# Fitting an antibody to a charged surface of shikimate kinase

A protein surface crowded with arginines and carboxylates poses a chemical problem: charged groups that give up water on binding need new partners, while nonpolar side chains must find places to pack between them. This study varied an antibody Fv against such a surface on shikimate kinase. All structures and binding outcomes came from computational prediction, not experiment.

Target sequence: MPSNPRGGTSALARKPLALLGFMGSGKTVVGALVAARAGARFHDLDLMIEQEAGMTIADIFATRTEAAFRALEKELLPKALTPGSVVALGGGTLIDDANWRLVATQSMTVYLEVPFQAMWGRVHAQSGRPLIAGRSRDEIEALFERRRPRYEESSCRVDGDRPAEVVAAEVMRLWCG

Starting Fv: VH: EVQLVESGGGLIQPGGSLRLSCVVSGFTFSRYMMSWIRQAPGKGLEWVSVIFRSGRAIYADSVKGRFTISRDSSQNTLYLQMNSLRAEDTAVYYCAREADYLDAWGQGTLVTVSS VL: DIQMTQSPSPLSASVGDRVTITCQASQDVGFELNWYQQKPGKAPKLLIHDGYVLHAGVPSRFSGSGSGTDFTFTISSLQPEDIATYYCQQDFYLPVTFGGGTKVEIK

Structure prediction before any mutation:
């Protein structure tokens, strides 16, 4: 046989897909769409942390510490990065260089790139959320600008300022061929 | 390797002007926001200004209206134009690359404002 | 502006001692608190970011903890090369602000 028609690898041997991006980039929506279309598992790291702790992330910070939250995050990250899965990472997960190295070596990283103006419109219109409450637009823009260089180290970048279905289709082509 | 090198400091009288330069290498300058931080002799650190990748800038109240931060990505250079200098502007001025934190700093350039 | 109050300042300790520096913010800064080391005549160097995350290449004897308004920086076993001034810095609000510094000396 000129090649092994059943291969030594399958779709399940494919590196996990890790979606990166700032709040409002659509990581969760796009990740869920890609996973559904690929017949793949979807892991949301923040939800995995809440399930392990038995409480919300807000409650973890209120009753334990941020150090406890980050320890759970570091513990669970490898478990999210299973072959053939789609992984949505938390906004602060990749601040830790060891976490970044793990993700970069074990997964296909895709940055869902959304300009600040578009991100602000998405987040501001939807939430009135605690992340924005008490902070100025300038402060949120500074946070956005601080995070971008790490996201831009991703293997691939995708224009995330489009309908989620269009973004998911492009991510599918990059990941699944 | 990441390098930041400040220049343009010196002795100036109150009311004078200076332009500081910071030449960078070892990273893609256009991908980072950049800051100026200063340290008065024997004192602590004070943030002066930040410039976003877009060119939009934010200033400390103590320098607003007198200082202008700018960048020229084609020359890998950050600038600080300092006008209407006062004695309290006397400090070592550092440029720094800002990602999630100030992870790379220059060695600083001394500005002395004295009559 | 957010005021950052460090204590003690200055601090003297012996080689091998556990050294603790505290930093108090005038308002809740979440977890957005960084620690820098500055040796005489040198630029500051990042040691710890986001309250407790050790920056790459920094020895494990350095650690940080805390959140909100109260933060702690610890050197578990002081070494001669740790003679420096240590600064906390918040970056949750603009302008970013630094503590007054803690000069650590060896007895």
């Amino acid at each position: 046989m000129p090649s092994n028609p059943r291969g030594g690898t399958s779709a399940l041997a494919r590196k996990p897909l890790a979606l990166l991006g700032f709040m409002g980039s659509g990581k969760t929506v796009v990740g869920a769409l890609v996973a559904a279309r690929a017949g793949a598992r979807f892991h949301d790291l923040d939800l995995m942390i809440e399930q392990e702790a038995g409480m919300t992330i807000a409650d973890i910070f209120a009753t334990r510490t941020e150090a406890a939250f980050r320890a759970l995050e570091k513990e669970l990250l490898p478990k999210a990065l299973t072959p053939g899965s789609v992984v949505a990472l938390g906004g602060g997960t990749l601040i830790d260089d060891a976490n970044w190295r793990l993700v970069a070596t074990q997964s296909m990283t895709v940055y869902l790139e959304v300009p600040f103006q578009a991100m602000w419109g998405r987040v501001h219109a939807q939430s009135g959320r605690p992340l924005i409450a008490g902070r100025s637009r300038d402060e949120i823009e500074a946070l956005f600008e601080r995070r971008r260089p790490r996201y831009e180290e991703s293997s691939c970048r995708v224009d995330g300022d489009r309908p989620a279905e269009v973004v998911a289709a492009e991510v599918m082509r990059l990941w699944c061929g | 390797e990441v390098q930041l090198v400040e220049s343009g400091g010196g002795l100036i009288q109150p009311g004078g002007s200076l332009r500081l330069s910071c030449v960078v290498s070892g990273f893609t300058f256009s991908r980072y926001m950049m800051s100026w931080i200063r340290q008065a002799p024997g004192k602590g650190l004070e943030w002066v200004s930040v410039i976003f990748r877009s060119g939009r800038a934010i200033y400390a109240d103590s320098v607003k209206g007198r200082f202008t931060i700018s960048r020229d990505s084609s020359q890998n250079t950050l600038y600080l134009q300092m006008n209407s200098l006062r004695a309290e502007d006397t400090a070592v001025y550092y440029c720094a690359r800002e990602a999630d934190y100030l992870d790379a700093w220059g060695q600083g350039t001394l500005v002395t404002v004295s009559s | 502006d957010i005021q950052m109050t460090q204590s003690p300042s200055p601090l003297s300790a012996s080689v091998g001692d556990r050294v603790t520096i505290t930093c108090q913010a005038s308002q809740d800064v979440g977890f957005e608190l960084n620690w820098y080391q500055q040796k005489p005549g040198k630029a500051p160097k990042l040691l710890i970011h986001d309250g407790y995350v050790l920056h790459a290449g920094v020895p494990s004897r350095f650690s940080g903890s805390g959140s909100g308004t109260d933060f702690t920086f610890t050197i578990s076993s002081l070494q001669p090369e740790d003679i420096a001034t240590y600064y906390c810095q918040q970056d949750f609000y603009l302008p970013v602000t630094f503590g007054g510094g803690t000069k650590v000396e060896i007895k």

Numbering runs sequentially along each chain. Antibody residues are marked VH or VL, and unmarked residues belong to the target. Each round was built on, and compared with, the best design so far, called the reference.

## Round 1: VH A99L and VL F92Y

VH A99 in CDR-H3 grazed R146, and VL F92 in CDR-L3 packed against R135. With leucine and tyrosine in their places, predicted binding was weaker. VH L99 reached P149, and VL Y92 hydrogen-bonded to the A133 backbone, but VH E98 stopped packing against R146. The cost could not be assigned to either mutation.

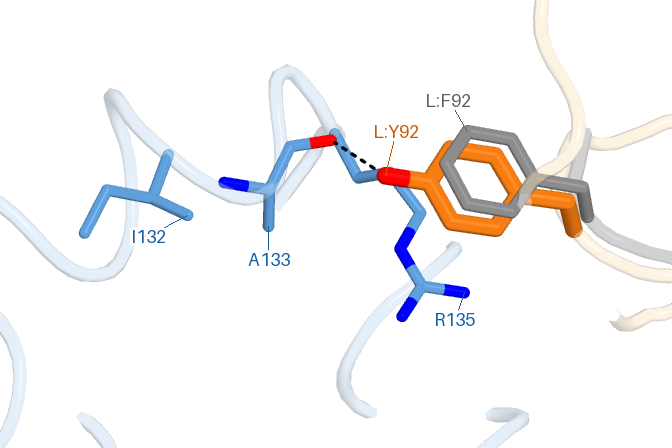
VL F92Y near I132, A133 and R135, with the old side chain gray, the new one orange and target residues blue. These views use one predicted model apiece and draw its polar contacts as dashes; a bond that most other predictions lack is treated as absent in the text.

## Round 2: VH E98T and VL F92Q

VH E98 formed a salt bridge with R146, while the VL F92 ring lay against R135. Replacing both made predicted binding far weaker. The model could not place the antibody reliably, so contacts offered no explanation.

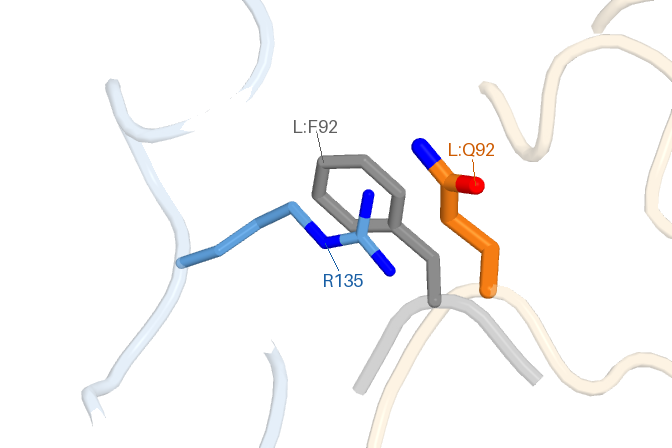
VL F92Q with target R135.

## Round 3: VH D100G

VH D100 touched I95 and paired with R147. Removing its side chain left predicted binding essentially unchanged. The glycine backbone hydrogen-bonded to that of R146, and salt bridges appeared from VL E32 to R135 and VL D91 to R146, possibly offsetting the loss. The starting design remained the reference.

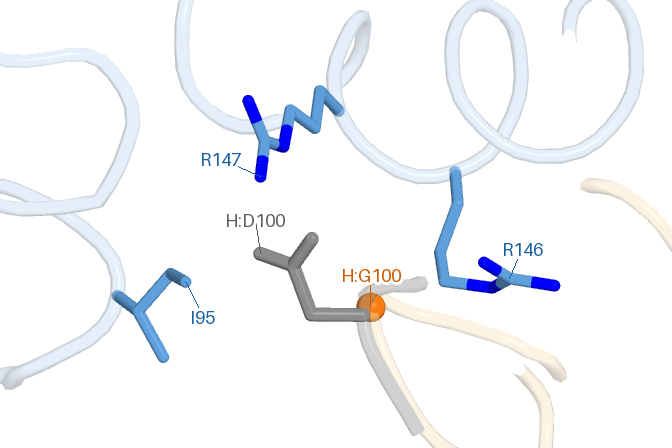
VH D100G near I95, R146 and R147.

## Round 4: VH E98N and VL F31N

Asparagine replaced both VH E98, the partner of R146, and VL F31, which packed against F61 and E66 from CDR-L1. Predicted binding weakened. VH N98 hardly reached R146, and VL N31 retained only E66. Both unfavorable pairs involving VH E98 had removed its charge, suggesting, without proving, that it mattered.

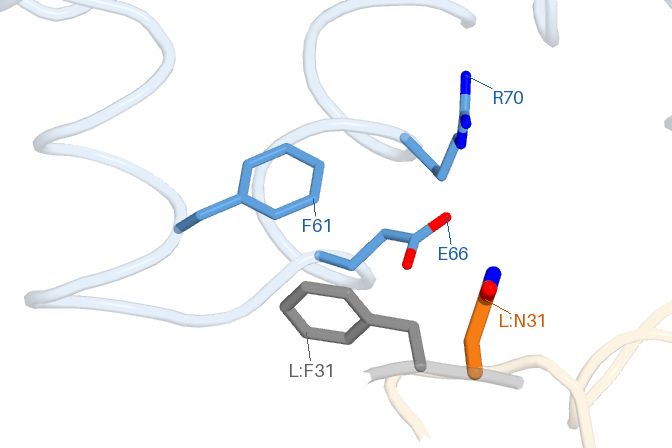
VL F31N near F61, E66 and R70.

## Round 5: VL L94F

VL L94 in CDR-L3 rested on D138 and E139, with a backbone hydrogen bond to the latter. Phenylalanine gave stronger predicted binding and entered the reference. It kept those contacts and extended to A142, while VL E32 paired with R135 and R146. The larger ring probably covered more of the nonpolar surface exposed by the small alanine.

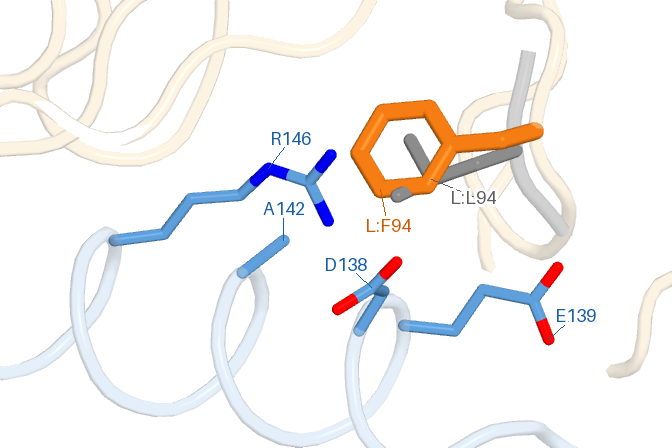
VL L94F near D138, E139, A142 and R146.

## Round 6: VL Y93H

The neighboring VL Y93 packed against E139. Histidine made no appreciable difference to predicted binding and was not kept. It preserved the packing and added a hydrogen bond to E139, which may merely have replaced one with water.

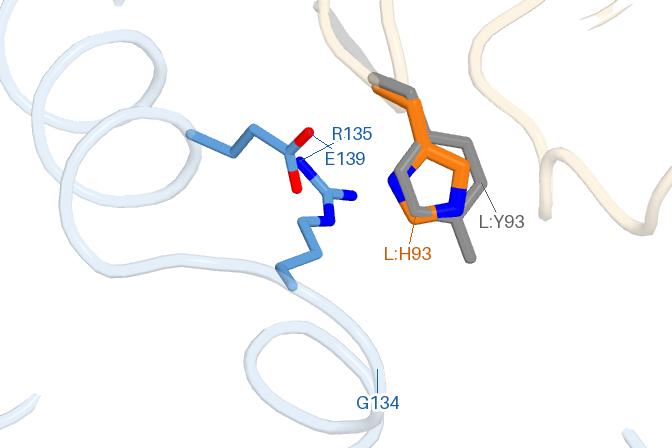
VL Y93H near G134, R135 and E139.

## Round 7: VL F31I

VL F31 still lay against F61 and E66. With isoleucine there, predicted binding held steady, and the reference stood. Only the E66 contact survived, implying that packing against F61 contributed little.

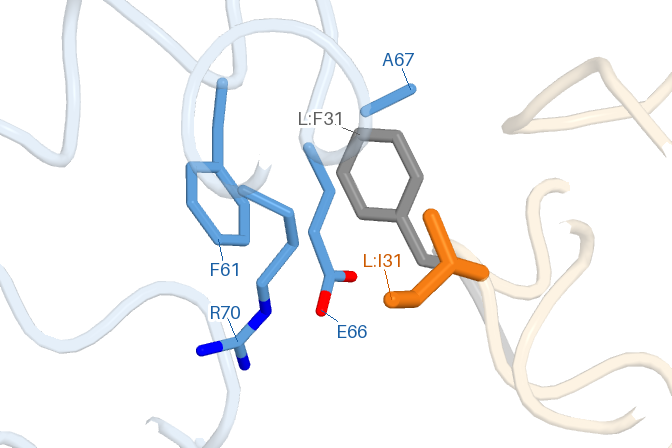
VL F31I near F61, E66, A67 and R70.

## Round 8: VL D91V and VL Y93H

VL D91 packed against R146 and hydrogen-bonded to it through the backbone; VL Y93 touched E139. The pair left predicted binding about the same and was set aside. Valine kept the packing, histidine again bonded to E139, and VL E32 lost R146. Since VL Y93H alone was neutral, the aspartate appeared dispensable.

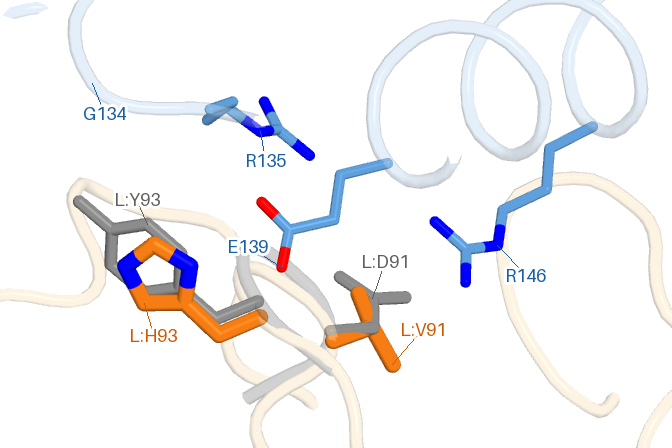
VL Y93H and VL D91V near R135, E139 and R146.

## Round 9: VH Y101L and VL E32F

VH Y101 brushed I95, whereas VL E32 bridged R135 and R146. Weaker predicted binding followed their replacement. VH L101 made no stable contact, and VL F32 packed against L131 and L143. That hydrophobic contact may have been poor compensation for the salt bridges, although the loss of the tyrosine could also have contributed.

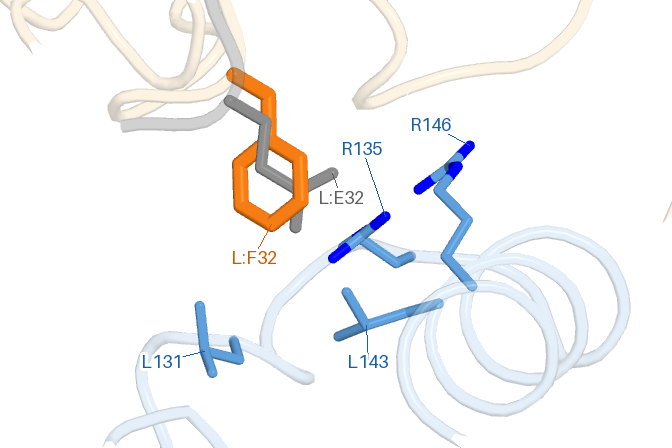
VL E32F near L131, R135, L143 and R146.

## Round 10: VH F52L and VL V53N

VH F52 in CDR-H2 covered E141 and A142, and VL V53 in CDR-L2 touched D96. Predicted binding became stronger, and both mutations joined the reference. VH L52 also reached E145, nearby VH S54 hydrogen-bonded to E141 and E145, and VL N53 bonded to the D97 backbone. Leucine may have let its loop settle against the helix, while the amide supplied a bond unavailable to valine. Their contributions were not separated.

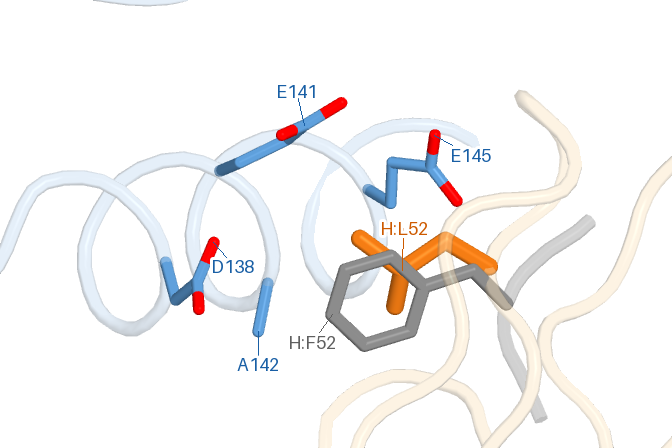
VH F52L near D138, E141, A142 and E145.

## Round 11: VL Y52S and VL L54F

VL Y52 now packed against and hydrogen-bonded to D96, while VL L54 skirted D97. These substitutions weakened predicted binding. Serine made no lasting contact, phenylalanine remained peripheral, and the links from VL N53 to D97 and VH D100 to R147 disappeared. Serine was plausibly too short to hold this edge of the site.

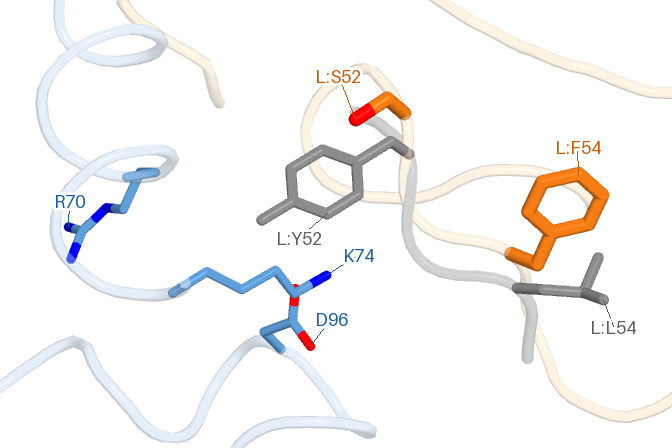
VL Y52S and VL L54F near R70, K74 and D96.

## Round 12: VL D50E and VL Y52H

VL D50 packed against I95, close to the contact between VL Y52 and D96. For this pair, predicted binding was weaker. The longer VL E50 kept I95 but approached the like-charged E66, VL H52 shifted to R70, and VL N53 lost its bond to D97. Repulsion, the lost D96 contact or both could have been responsible.

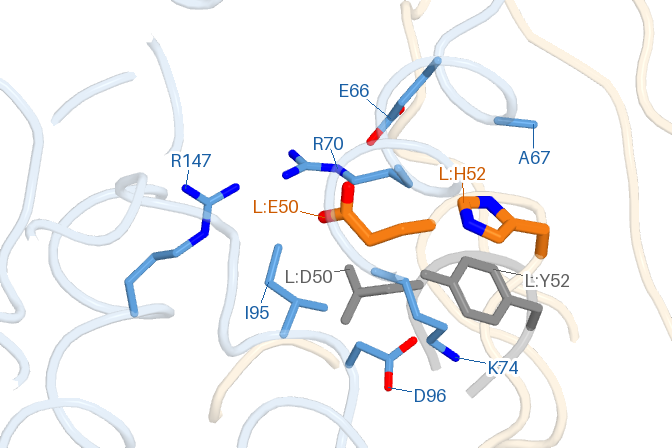
VL Y52H and VL D50E near E66, R70, I95 and D96.

## Round 13: VH L52I

VH L52 lay across E141, A142 and E145. Its isomer isoleucine produced far weaker predicted binding. It touched the same residues, but the backbones of VH R53 and VH S54 lost their hydrogen bonds to E145. Branching closer to the main chain may have disturbed the loop's fit.

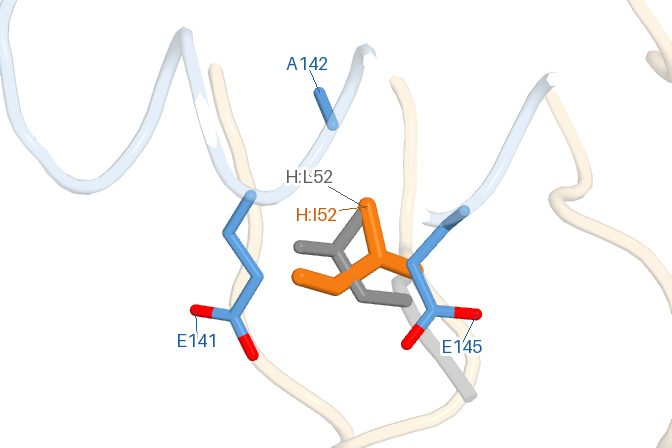
VH L52I near E141, A142 and E145.

## Round 14: VH L52W

Tryptophan next replaced the leucine on that same helical patch. Predicted binding was much weaker. The ring reached the same residues, yet VH R53 lost its packing and backbone bond to E145, and VH M33 lost R146. Its bulk probably displaced these neighbors.

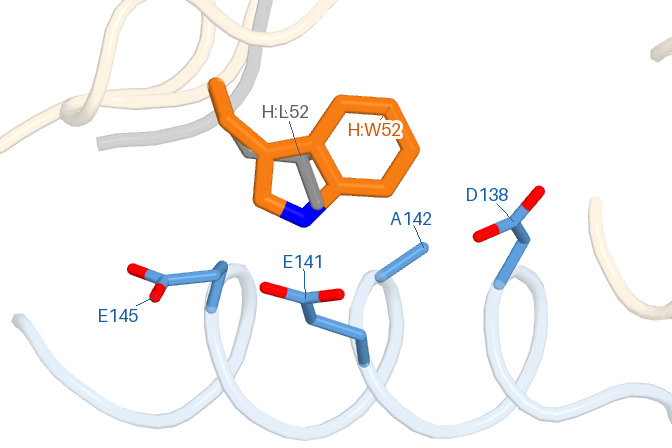
VH L52W near D138, E141, A142 and E145.

## Round 15: VL F31N

By now VL F31 contacted E66, A67 and R70. Asparagine left predicted binding comparable and was not adopted. It still packed against E66 and A67, and its backbone bonded to E66. This tolerance pointed toward VH E98N as the cost in round 4, though the reference had since changed.

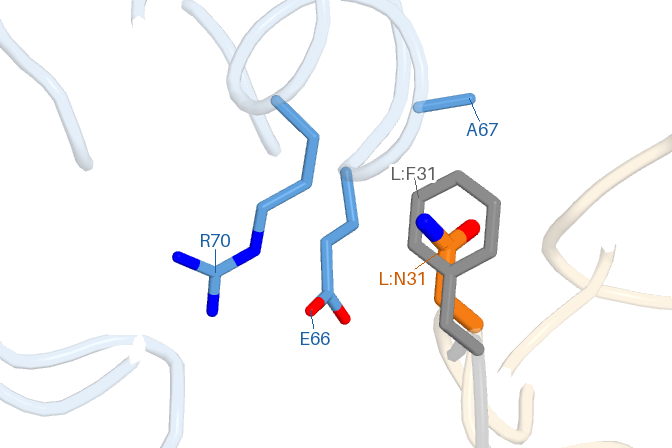
VL F31N near E66, A67 and R70.

## Round 16: VL D91V and VL F92H

VL D91 now formed a salt bridge with R146, and VL F92 lay against R135. Together the mutations gave stronger predicted binding, establishing a new reference. Both positions kept their packing and backbone hydrogen bonds. VH D100 paired with R146 in place of VL D91, and VH Y101 bonded to the P149 backbone, although CDR-H2 lost contacts with E145. The gain may have reflected this rearrangement; neither mutation was tested alone.

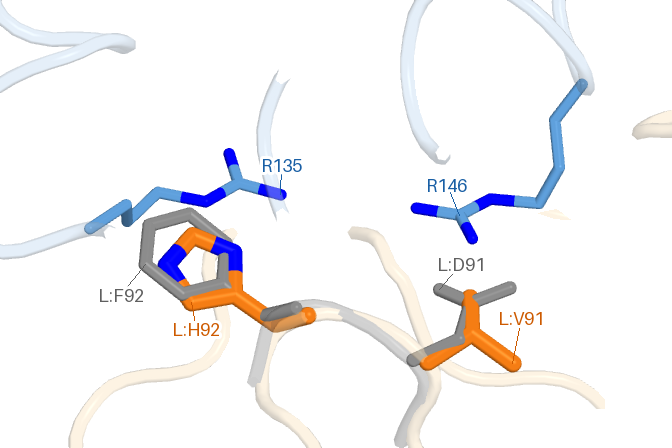
VL D91V and VL F92H near R135 and R146.

## Round 17: VH L52Y and VL Y93L

VH L52 rested on E141 and A142, and VL Y93 on E139. Exchanging their residue types led to weaker predicted binding. VH Y52 bonded to the D138 backbone and VL L93 also reached R135, but VH S54 lost E141 and VH E98 replaced VH D100 at R146. Crowding at VH 52 would echo the tryptophan result, though VL Y93L could have shared the cost.

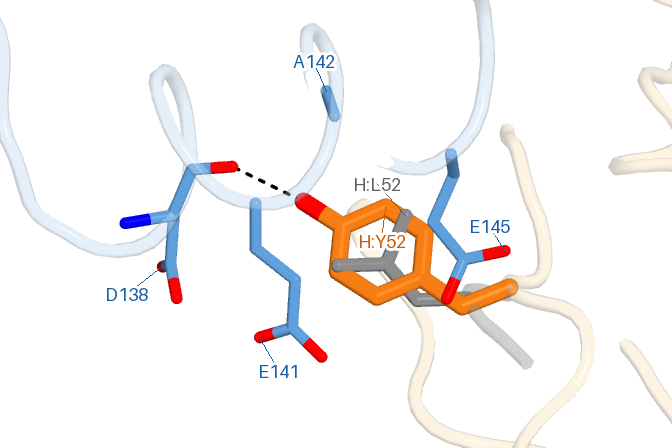
VH L52Y near D138, E141, A142 and E145.

## What the predictions favored

The best design came from round 16 and carried VH F52L with VL V53N, D91V, F92H and L94F. Its interface was modelled confidently, and its predicted binding was far stronger than that of the starting Fv.

Final Fv: VH: EVQLVESGGGLIQPGGSLRLSCVVSGFTFSRYMMSWIRQAPGKGLEWVSVILRSGRAIYADSVKGRFTISRDSSQNTLYLQMNSLRAEDTAVYYCAREADYLDAWGQGTLVTVSS VL: DIQMTQSPSPLSASVGDRVTITCQASQDVGFELNWYQQKPGKAPKLLIHDGYNLHAGVPSRFSGSGSGTDFTFTISSLQPEDIATYYCQQVHYFPVTFGGGTKVEIK

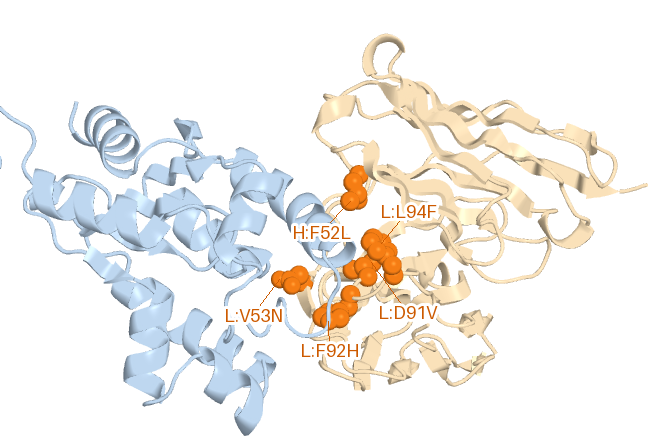
The final complex, with the target pale blue, the antibody pale orange and the changed side chains as orange spheres.

The predictions favored shape-matched nonpolar groups around A142: phenylalanine at VL 94, the only isolated improvement, and leucine at VH 52, where branching near the backbone or a bulky indole was costly.

Charged partners surrounded this patch, with VL E32 and VH D100 serving R135 and R146, VH R56 meeting D138, and VH R53 meeting E152. Valine at VL 91 and histidine at VL 92, favored as a pair, packed against R146 and R135. At the edges, VH Y101 lay along P149, R150 and E153, while VL Y52 and VL N53 offered hydrogen bonds to D96 and D97. VL 31 tolerated varied side chains, and VL 93 accepted either tyrosine or histidine.

On the less certain evidence of paired mutations, the predictions discouraged neutralizing VL E32 or VH E98, shrinking VL Y52, and extending a carboxylate toward E66.